# Reshaping a minibinder against PTS glucose transporter subunit IIA

How does a small protein cover exposed hydrophobic side chains while satisfying the polar groups scattered among them? The target here, PTS glucose transporter subunit IIA from Micrococcales, sets leucine, methionine and phenylalanine beside a pair of histidines and several acidic loop residues. An 89-residue minibinder meets this surface mainly with its β-strands.

Target sequence: MPDILSPLVGTVLPLSAVPDPLFAQGAMGPGVAIDPPADVVDAVAPIDGTLLQVFPHAFVVVADDGLAVLVHLGLDTVQLQGQGFTAFAAKGDRVSAGTPVIAYDVPAIRAAGLSSVVSVVVLERSADEVTVVGAEGADVLPGARLLSV

Starting binder: ERRRRRRRYSLEPFLAKDDKGRYYVFIEFDNNYPASNVAVKYYKEGDNAYFIFYELDEDGRRTDNYDEYRAYFDDDDDPVIELVDRRRR

The predicted pose of the binder on its target:
Amino acid sequence: MPDILSPLVGTVLPLSAVPDPLFAQGAMGPGVAIDPPADVVDAVAPIDGTLLQVFPHAFVVVADDGLAVLVHLGLDTVQLQGQGFTAFAAKGDRVSAGTPVIAYDVPAIRAAGLSSVVSVVVLERSADEVTVVGAEGADVLPGARLLSV
Amino acid sequence: ERRRRRRRYSLEPFLAKDDKGRYYVFIEFDNNYPASNVAVKYYKEGDNAYFIFYELDEDGRRTDNYDEYRAYFDDDDDPVIELVDRRRR
């Protein structure tokens, strides 16, 4: 039973606490949110797999069996056109859990007036197919267990 | 991409197929959407993904007002999202 691991350092929040209805209501799948510290942090792959997509502010890793995890850095951050983000990896790369994908400049996002919350979403799954194992309010490092499928 | 209405949102579709043809979808707003006044419904039909944004009243009930979007791959295999129905009363 694979675990989905925290892609970055921060505090675990329920996905419903994200101030965006697409994330908060689980429209694209269940998951959790992470409130990162005011620091430049690396977002790493949460599972072994292939990078199906890498955007400046988000990425999707797909495991060999089709499990897909979206890591979305901040809210409305697509409008920054990559400012505050540095890619370490590209679409098509094979990664292991813990492989750095994007450097996330949290202070820069906050200075732009945007939410820095990170959404970790299991795509194409219903809430009853995913168990949240990361305790709400817990501080986590990259690699801590967040979700079980 | 000029908006006609005040305080509009724009949606970005992220559709992809993996090397086994499995189809994955997410969308995002390109600016803040007022989250507390909508309910979102999502479903897929073949290679189409649908997102419906129902306005909620003060009691949290669905009103008759909604926007419905379809996300799909166009003839050039580019992801597209388009408004396909809208009700405003």

Every structure and binding outcome here is computed rather than measured. Each variant is built on the best design so far, the incumbent, and compared with it.

## 1. Lys17Arg

Binder Lys17, on strand 2, only grazes target Leu52. My guess from the prediction is that Lys17Arg strengthens binding. Arginine keeps the positive charge and the same marginal contact, so the contacts do not explain the gain. This variant becomes the incumbent.

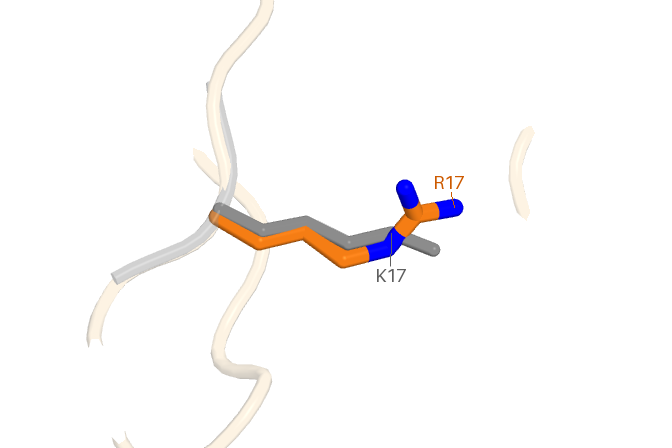
Lys17Arg, with the old side chain gray and the new one orange; target residues, otherwise blue, are too distant to be drawn. Here and below, any dashes link polar atoms that lie close in one sampled model; the description keeps to bonds found in a majority of the models.

## 2. Lys20Tyr and Arg22His

Binder loop residue Lys20 brushes target Asp64. Arg22, on strand 3, hydrogen-bonds to the backbone of target Asp64 and Asp65 and rests against Gly66. Were the binder to take on both changes, the predicted result would be a large loss of binding.

Neither new residue keeps a steady contact, and binder Phe14 leaves target Leu52. Histidine is probably too short to replace arginine's bonds, though the pairing prevents assigning blame.

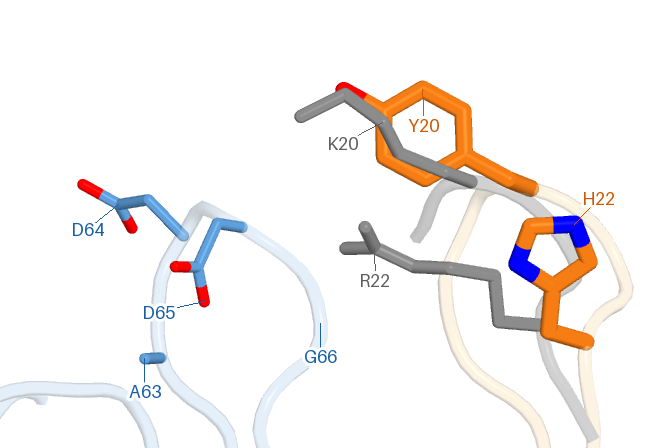
Arg22His and Lys20Tyr beside target Ala63, Asp64, Asp65 and Gly66.

## 3. Tyr23Asn

Binder Tyr23, on strand 3, scarcely reaches target Glu124. Given Tyr23Asn, predicted binding drops sharply. Asparagine is equally peripheral, but binder Phe14 loses target Leu52. The ring may support the binder's own structure, which would show how a residue can matter with little direct contact.

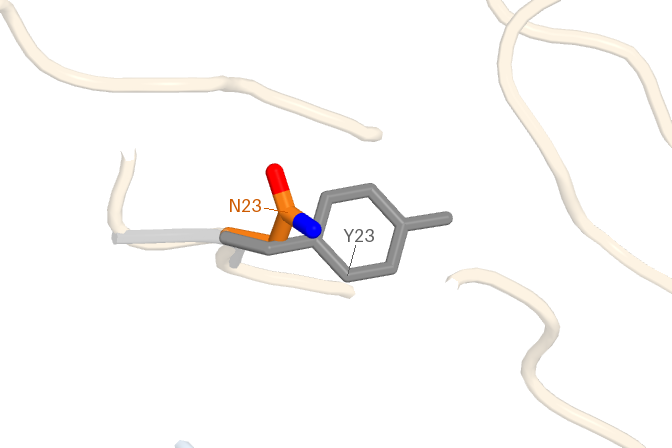
Tyr23Asn, with no target residue near enough to draw.

## 4. Tyr23Asp

The same tyrosine, on the fringe of target Glu124, now becomes an acid. I'd call Tyr23Asp a heavy loser for predicted binding. Aspartate hardly meets Glu124, while binder Val40 gains contact with target Leu22. Charge repulsion could contribute, but neutral asparagine also fares badly, so losing the ring is the simpler explanation.

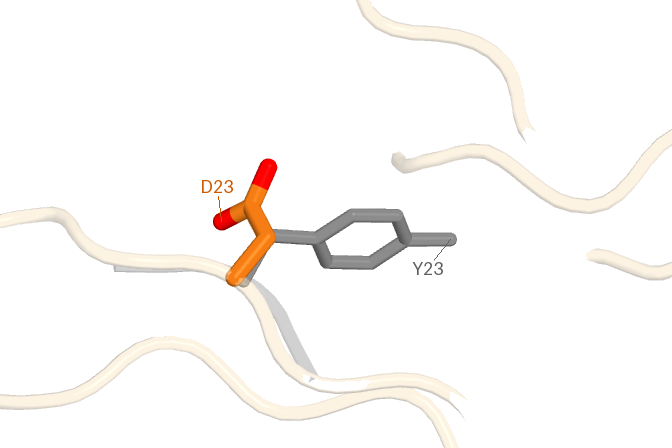
Tyr23Asp, with no target residue within drawing range.

## 5. Phe14Asn

In the incumbent, loop residue Phe14 lies against target Leu52, Gln53, Phe55 and Val60. My guess from the model is that Phe14Asn leaves binding about unchanged.

Asn14 retains Phe55 and makes a backbone hydrogen bond to Gln53. Binder Ala16, Phe26 and Ile27 pick up target Gln53, His72 and Met28, respectively. These gains plausibly offset the missing ring, but the change is not carried forward.

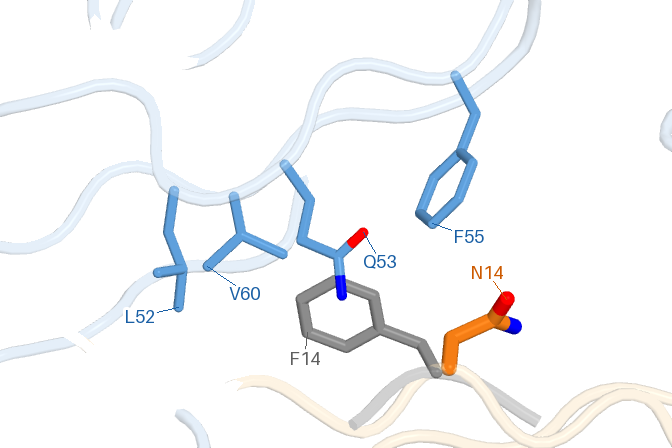
Phe14Asn with target Leu52, Gln53, Phe55 and Val60.

## 6. Phe14Leu and Tyr24Ser

Binder Phe14 covers the patch around target Phe55. Tyr24, on strand 3, lies across target Leu52, Val62 and Ala68 and hydrogen-bonds to the Gly66 backbone. Were both changes adopted, the computed result would be much weaker binding.

Leu14 keeps only Phe55, Ser24 touches target Leu123 instead of tyrosine's partners, and binder Arg22 loses its backbone bonds. Removing both rings probably loosens this whole flank.

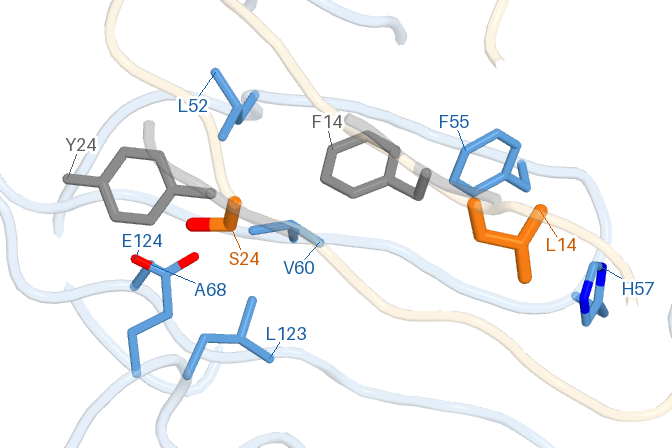
Tyr24Ser and Phe14Leu among target residues including Leu52, Phe55, Ala68 and Leu123.

## 7. Asn31Asp and Lys44Arg

Binder loop residue Asn31 skims target Asp76 and Gln79, while Lys44, on strand 4, forms a salt bridge with target Glu124. With both changes, modelled binding stays roughly level.

Arg44 preserves the bridge, and Asp31 only skims Gln79. Binder Tyr33 gains a hydrogen bond to the target Pro19 backbone as binder Phe14 loses target Val60. The trade appears even, and the incumbent stays.

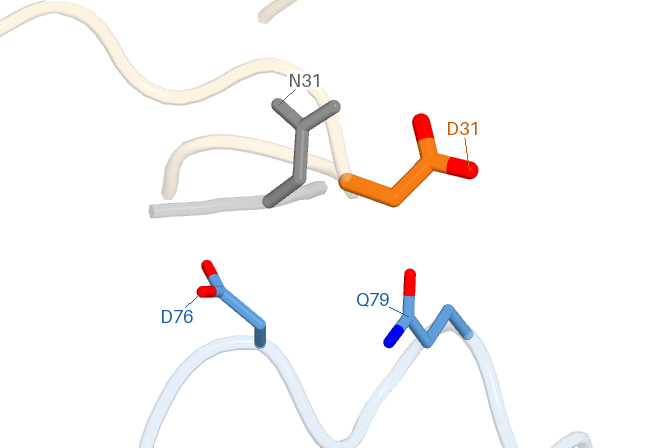
Asn31Asp near target Asp76 and Gln79.

## 8. Phe14Leu

Leucine alone now replaces the binder ring that spans target Leu52, Gln53, Phe55 and Val60. I'd call Phe14Leu a loser for predicted binding. Only the Phe55 contact survives. Leucine seems to give up the ring's reach without asparagine's compensating hydrogen bond, so keeping a position hydrophobic is not always the safer choice.

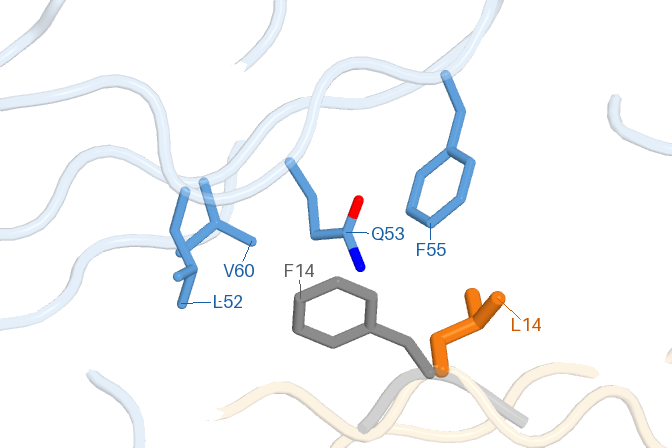
Phe14Leu with target Leu52, Gln53, Phe55 and Val60.

## 9. Ile27Leu

Binder Ile27, on strand 3, sits against target Leu22. My reading of the prediction is that Ile27Leu weakens binding. Leucine touches the same residue, so the contacts offer no explanation. Isoleucine's β-branched shape, which generally suits strands, may matter here.

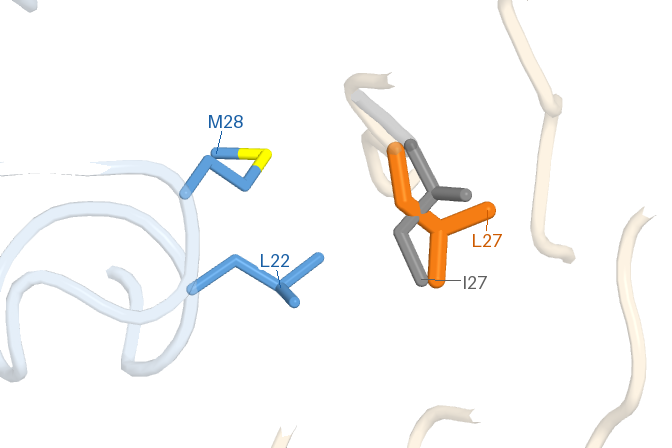
Ile27Leu beside target Leu22 and Met28.

## 10. Tyr24Phe and Val40Tyr

Binder Tyr24 combines hydrophobic packing with its bond to target Gly66. Val40, on strand 4, touches target Pro21 and Ala27 and makes a backbone hydrogen bond to Gln25. Were the binder to take both changes, a large loss of binding would be expected.

Phe24 keeps its packing and adds target Leu123 and Glu124, but lacks the Gly66 bond. Tyr40 trades Pro21 and Gln25 for target Leu22 and a bond to the Ala27 backbone. Either lost hydrogen bond could matter, and the new contacts apparently do not compensate.

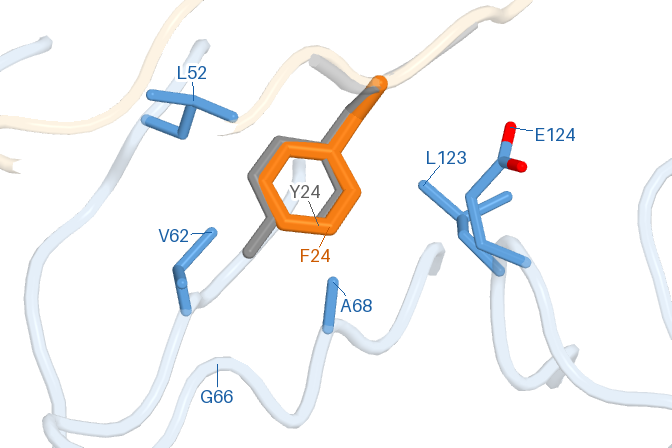
Tyr24Phe with target Leu52, Val62, Gly66, Ala68, Leu123 and Glu124.

## 11. Phe14Ala and Ala16Trp

This pair removes the binder ring over target Phe55 and adds a larger one at Ala16, a strand 2 residue touching target Leu52. Given this swap, computed binding falls steeply.

Trp16 takes over Phe14's former partners, and Ala14 has no stable contact. Binder Phe26 leaves target Phe55 for Phe23 and His72. Covering the same patch from another position may disturb neighbouring packing.

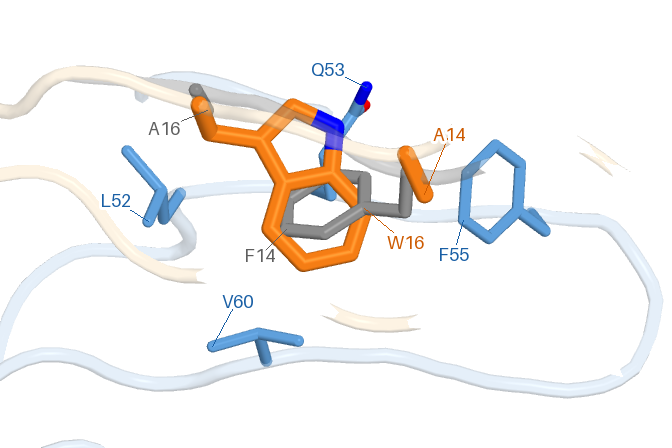
Ala16Trp and Phe14Ala with target Leu52, Gln53, Phe55 and Val60.

## 12. Glu28Leu and Ala35Glu

Binder Glu28, on strand 3, hydrogen-bonds to target His57 and His72 and leans on Val78. Ala35, in a binder loop, touches target Asp20 and Pro21. I'd call this pair a major loser in the prediction.

Leu28 meets only target Phe55, Glu35 finds no steady partner, and the binder shifts. Leucine cannot hydrogen-bond to the histidines, and a new acid near Asp20 may be repelled. Either could drive the loss.

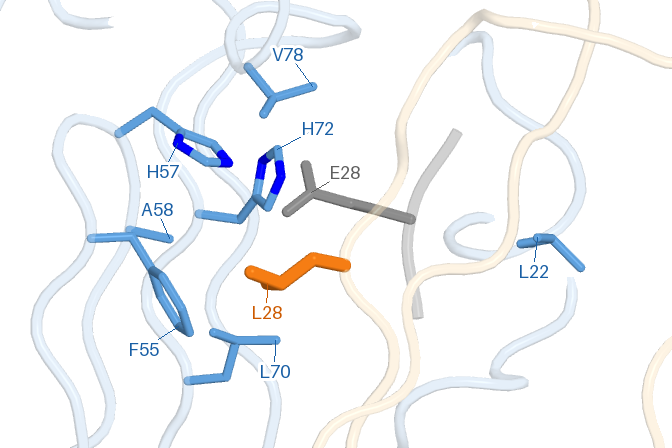
Glu28Leu among target residues including Phe55, His57, His72 and Val78.

## 13. Phe14Thr and Ile27Phe

Binder Phe14, on the target's Phe55 patch, shrinks, while Ile27, against target Leu22, grows. My guess from the modelling is that together they greatly weaken binding.

Thr14 makes only glancing contact, and Phe27 moves to target Met28. Binder Phe26, Glu28 and Phe29 lose target Met28, Val78 and Pro21, respectively, suggesting that strand 3 sits less well.

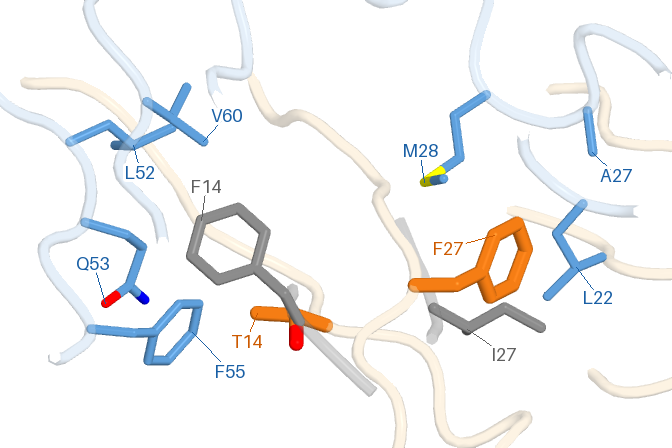
Phe14Thr and Ile27Phe with target residues including Leu22, Met28, Gln53 and Phe55.

## 14. Phe14Trp and Tyr24Asp

Binder Phe14 and Tyr24 cover adjoining hydrophobic patches that share target Leu52. Were both changed, the predicted result would be a severe loss of binding.

Trp14 just brushes target Phe55, Asp24 has no lasting contact, and the binder moves. Binder Arg22 and Tyr42 lose hydrogen bonds to target Asp64 and Glu124. A carboxylate probably suits this nonpolar surface poorly, though tryptophan's bulk may contribute.

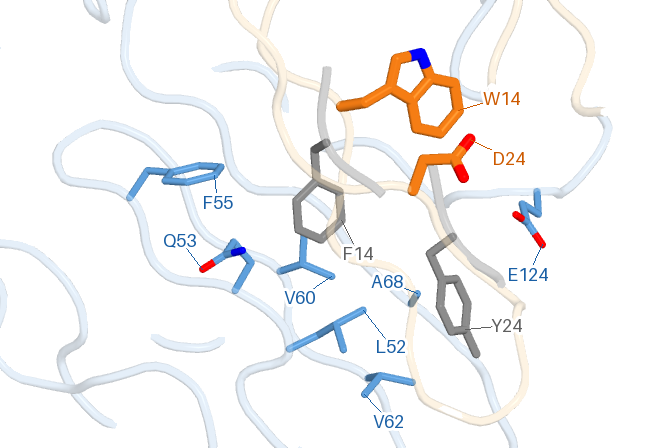
Phe14Trp and Tyr24Asp with target residues including Leu52, Phe55, Val62 and Ala68.

## 15. Val40Leu

Binder Val40 nestles against target Pro21 and Ala27, with a backbone bond to Gln25. Given Val40Leu, predicted binding drops a long way. Leucine retains Ala27 and Gln25 but exchanges Pro21 for target Leu22, as tyrosine does. The site seems to prefer compact, β-branched valine.

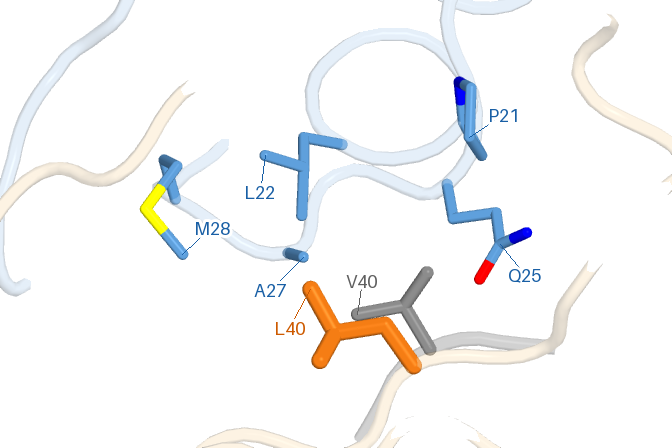
Val40Leu with target Pro21, Leu22, Gln25, Ala27 and Met28.

## 16. Ala39Phe and Lys44Tyr

On binder strand 4, Ala39 lightly contacts target Gln25, and Lys44 pairs with target Glu124. I'd call these changes a predicted loser by a wide margin. The binder cannot be placed reliably, so its new contacts are unknown. Losing the salt bridge and adding bulk are both plausible causes.

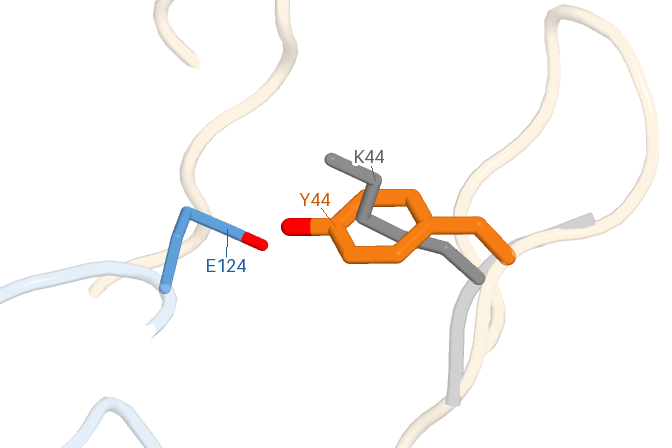
Lys44Tyr near target Glu124, with the variant laid onto the incumbent's pose.

## 17. Glu12Asp and Glu28Gln

Binder Glu12, on strand 1, grazes target Val78, while Glu28 bonds to target His57 and His72. My guess from the computation is that this pair weakens binding substantially.

Both new residues keep their predecessors' contacts, leaving the loss unexplained. A charged carboxylate may hold the histidines better than a neutral amide, but Glu12Asp cannot be excluded.

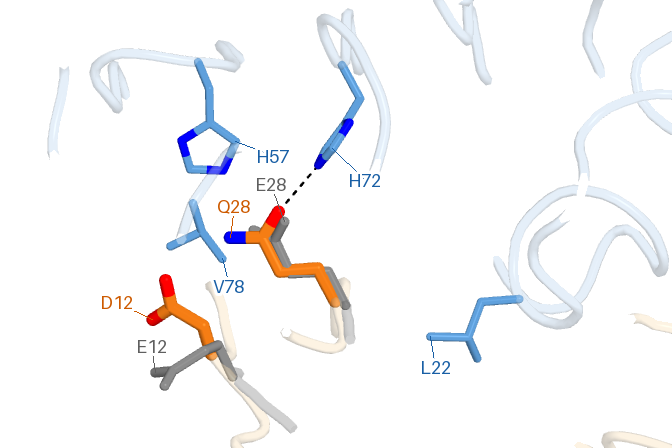
Glu28Gln and Glu12Asp with target Leu22, His57, His72 and Val78.

## 18. Phe14Asn and Ala35Lys

Both changes fall in binder loops, where Phe14 covers the target's Phe55 patch and Ala35 touches target Asp20 and Pro21. Were the binder to take on both, the predicted result would be improved binding.

Asn14 again bonds to target Gln53 and touches Phe55. Lys35 keeps Pro21 and forms a salt bridge with target Asp76. Since Phe14Asn alone is about neutral on the same incumbent, the lysine probably supplies the gain, perhaps with help from asparagine. Both changes are carried forward.

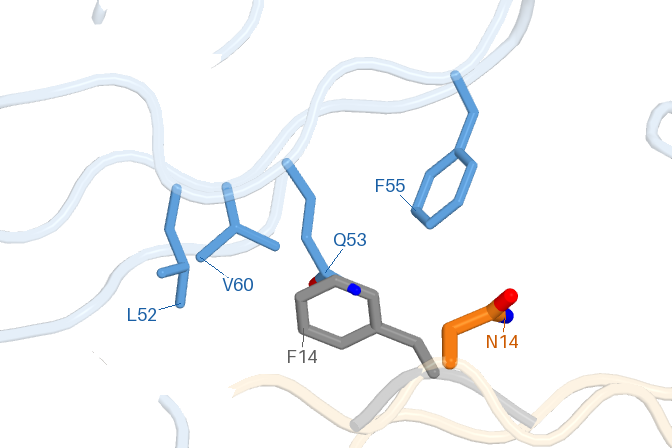
Phe14Asn beside target Leu52, Gln53, Phe55 and Val60.

## 19. Phe26Arg

Binder Phe26, on strand 3, sits among target Met28, Phe55, Ala58, Leu70 and His72. Given Phe26Arg, modelled binding plunges. No trustworthy placement emerges, probably because burying a charge in this largely nonpolar site is costly. The incumbent stays.

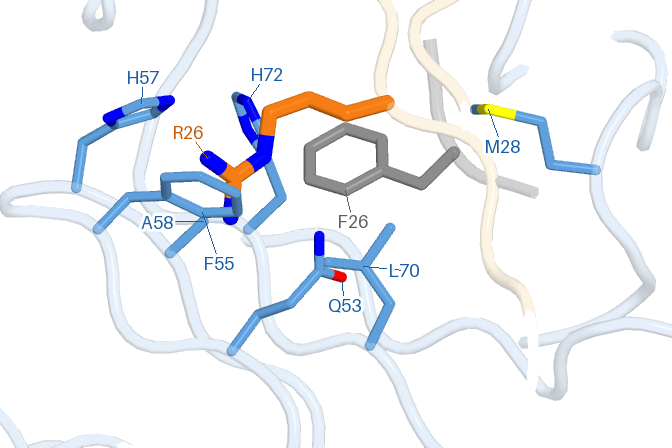
Phe26Arg laid onto the incumbent's pose, with target residues including Met28, Phe55, Leu70 and His72.

## What this target wants from a binder

The best design carries Phe14Asn, Lys17Arg and Ala35Lys. It is predicted to bind far better than the starting binder, with a confidently modelled interface.

Final binder: ERRRRRRRYSLEPNLARDDKGRYYVFIEFDNNYPKSNVAVKYYKEGDNAYFIFYELDEDGRRTDNYDEYRAYFDDDDDPVIELVDRRRR

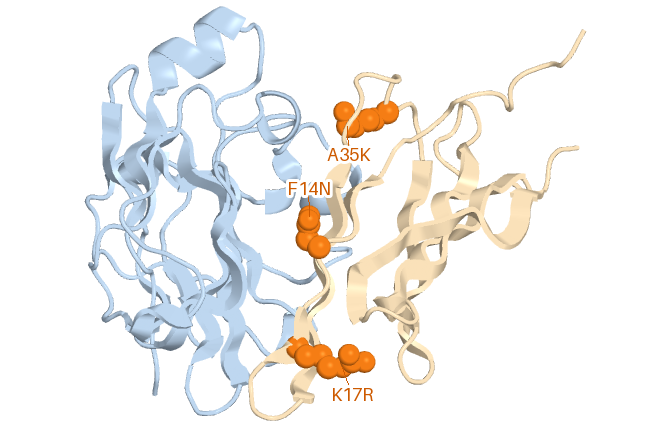
The final complex, with the target pale blue, the binder pale orange and the changed side chains as orange spheres.

The predictions favor a hydrophobic centre on binder strand 3: Phe26 among the target's nonpolar side chains, Ile27 and Phe29 on target Leu22, and Tyr24 providing both a ring and a hydrogen bond. Binder Phe51 and Phe53 add packing, though neither is varied. At binder positions 27 and 40, the β-branched residues fare better than leucine.

Around that centre, the predictions favor matched polar partners: binder Arg22 at the target's Asp64 and Asp65 backbone, Glu28 at the histidines, Lys35 at target Asp76, and lysine or arginine at position 44 for target Glu124. Much of this evidence comes from paired changes. Binder position 14 accepts phenylalanine or hydrogen-bonding asparagine, while Arg17 and Tyr23 are preferred despite scant contact.

The predictions argue against placing charges on the hydrophobic patches, enlarging binder Val40, or replacing binder Tyr23 with a small polar residue. They also suggest caution with conservative changes, which can keep a residue's contacts and still lower predicted binding.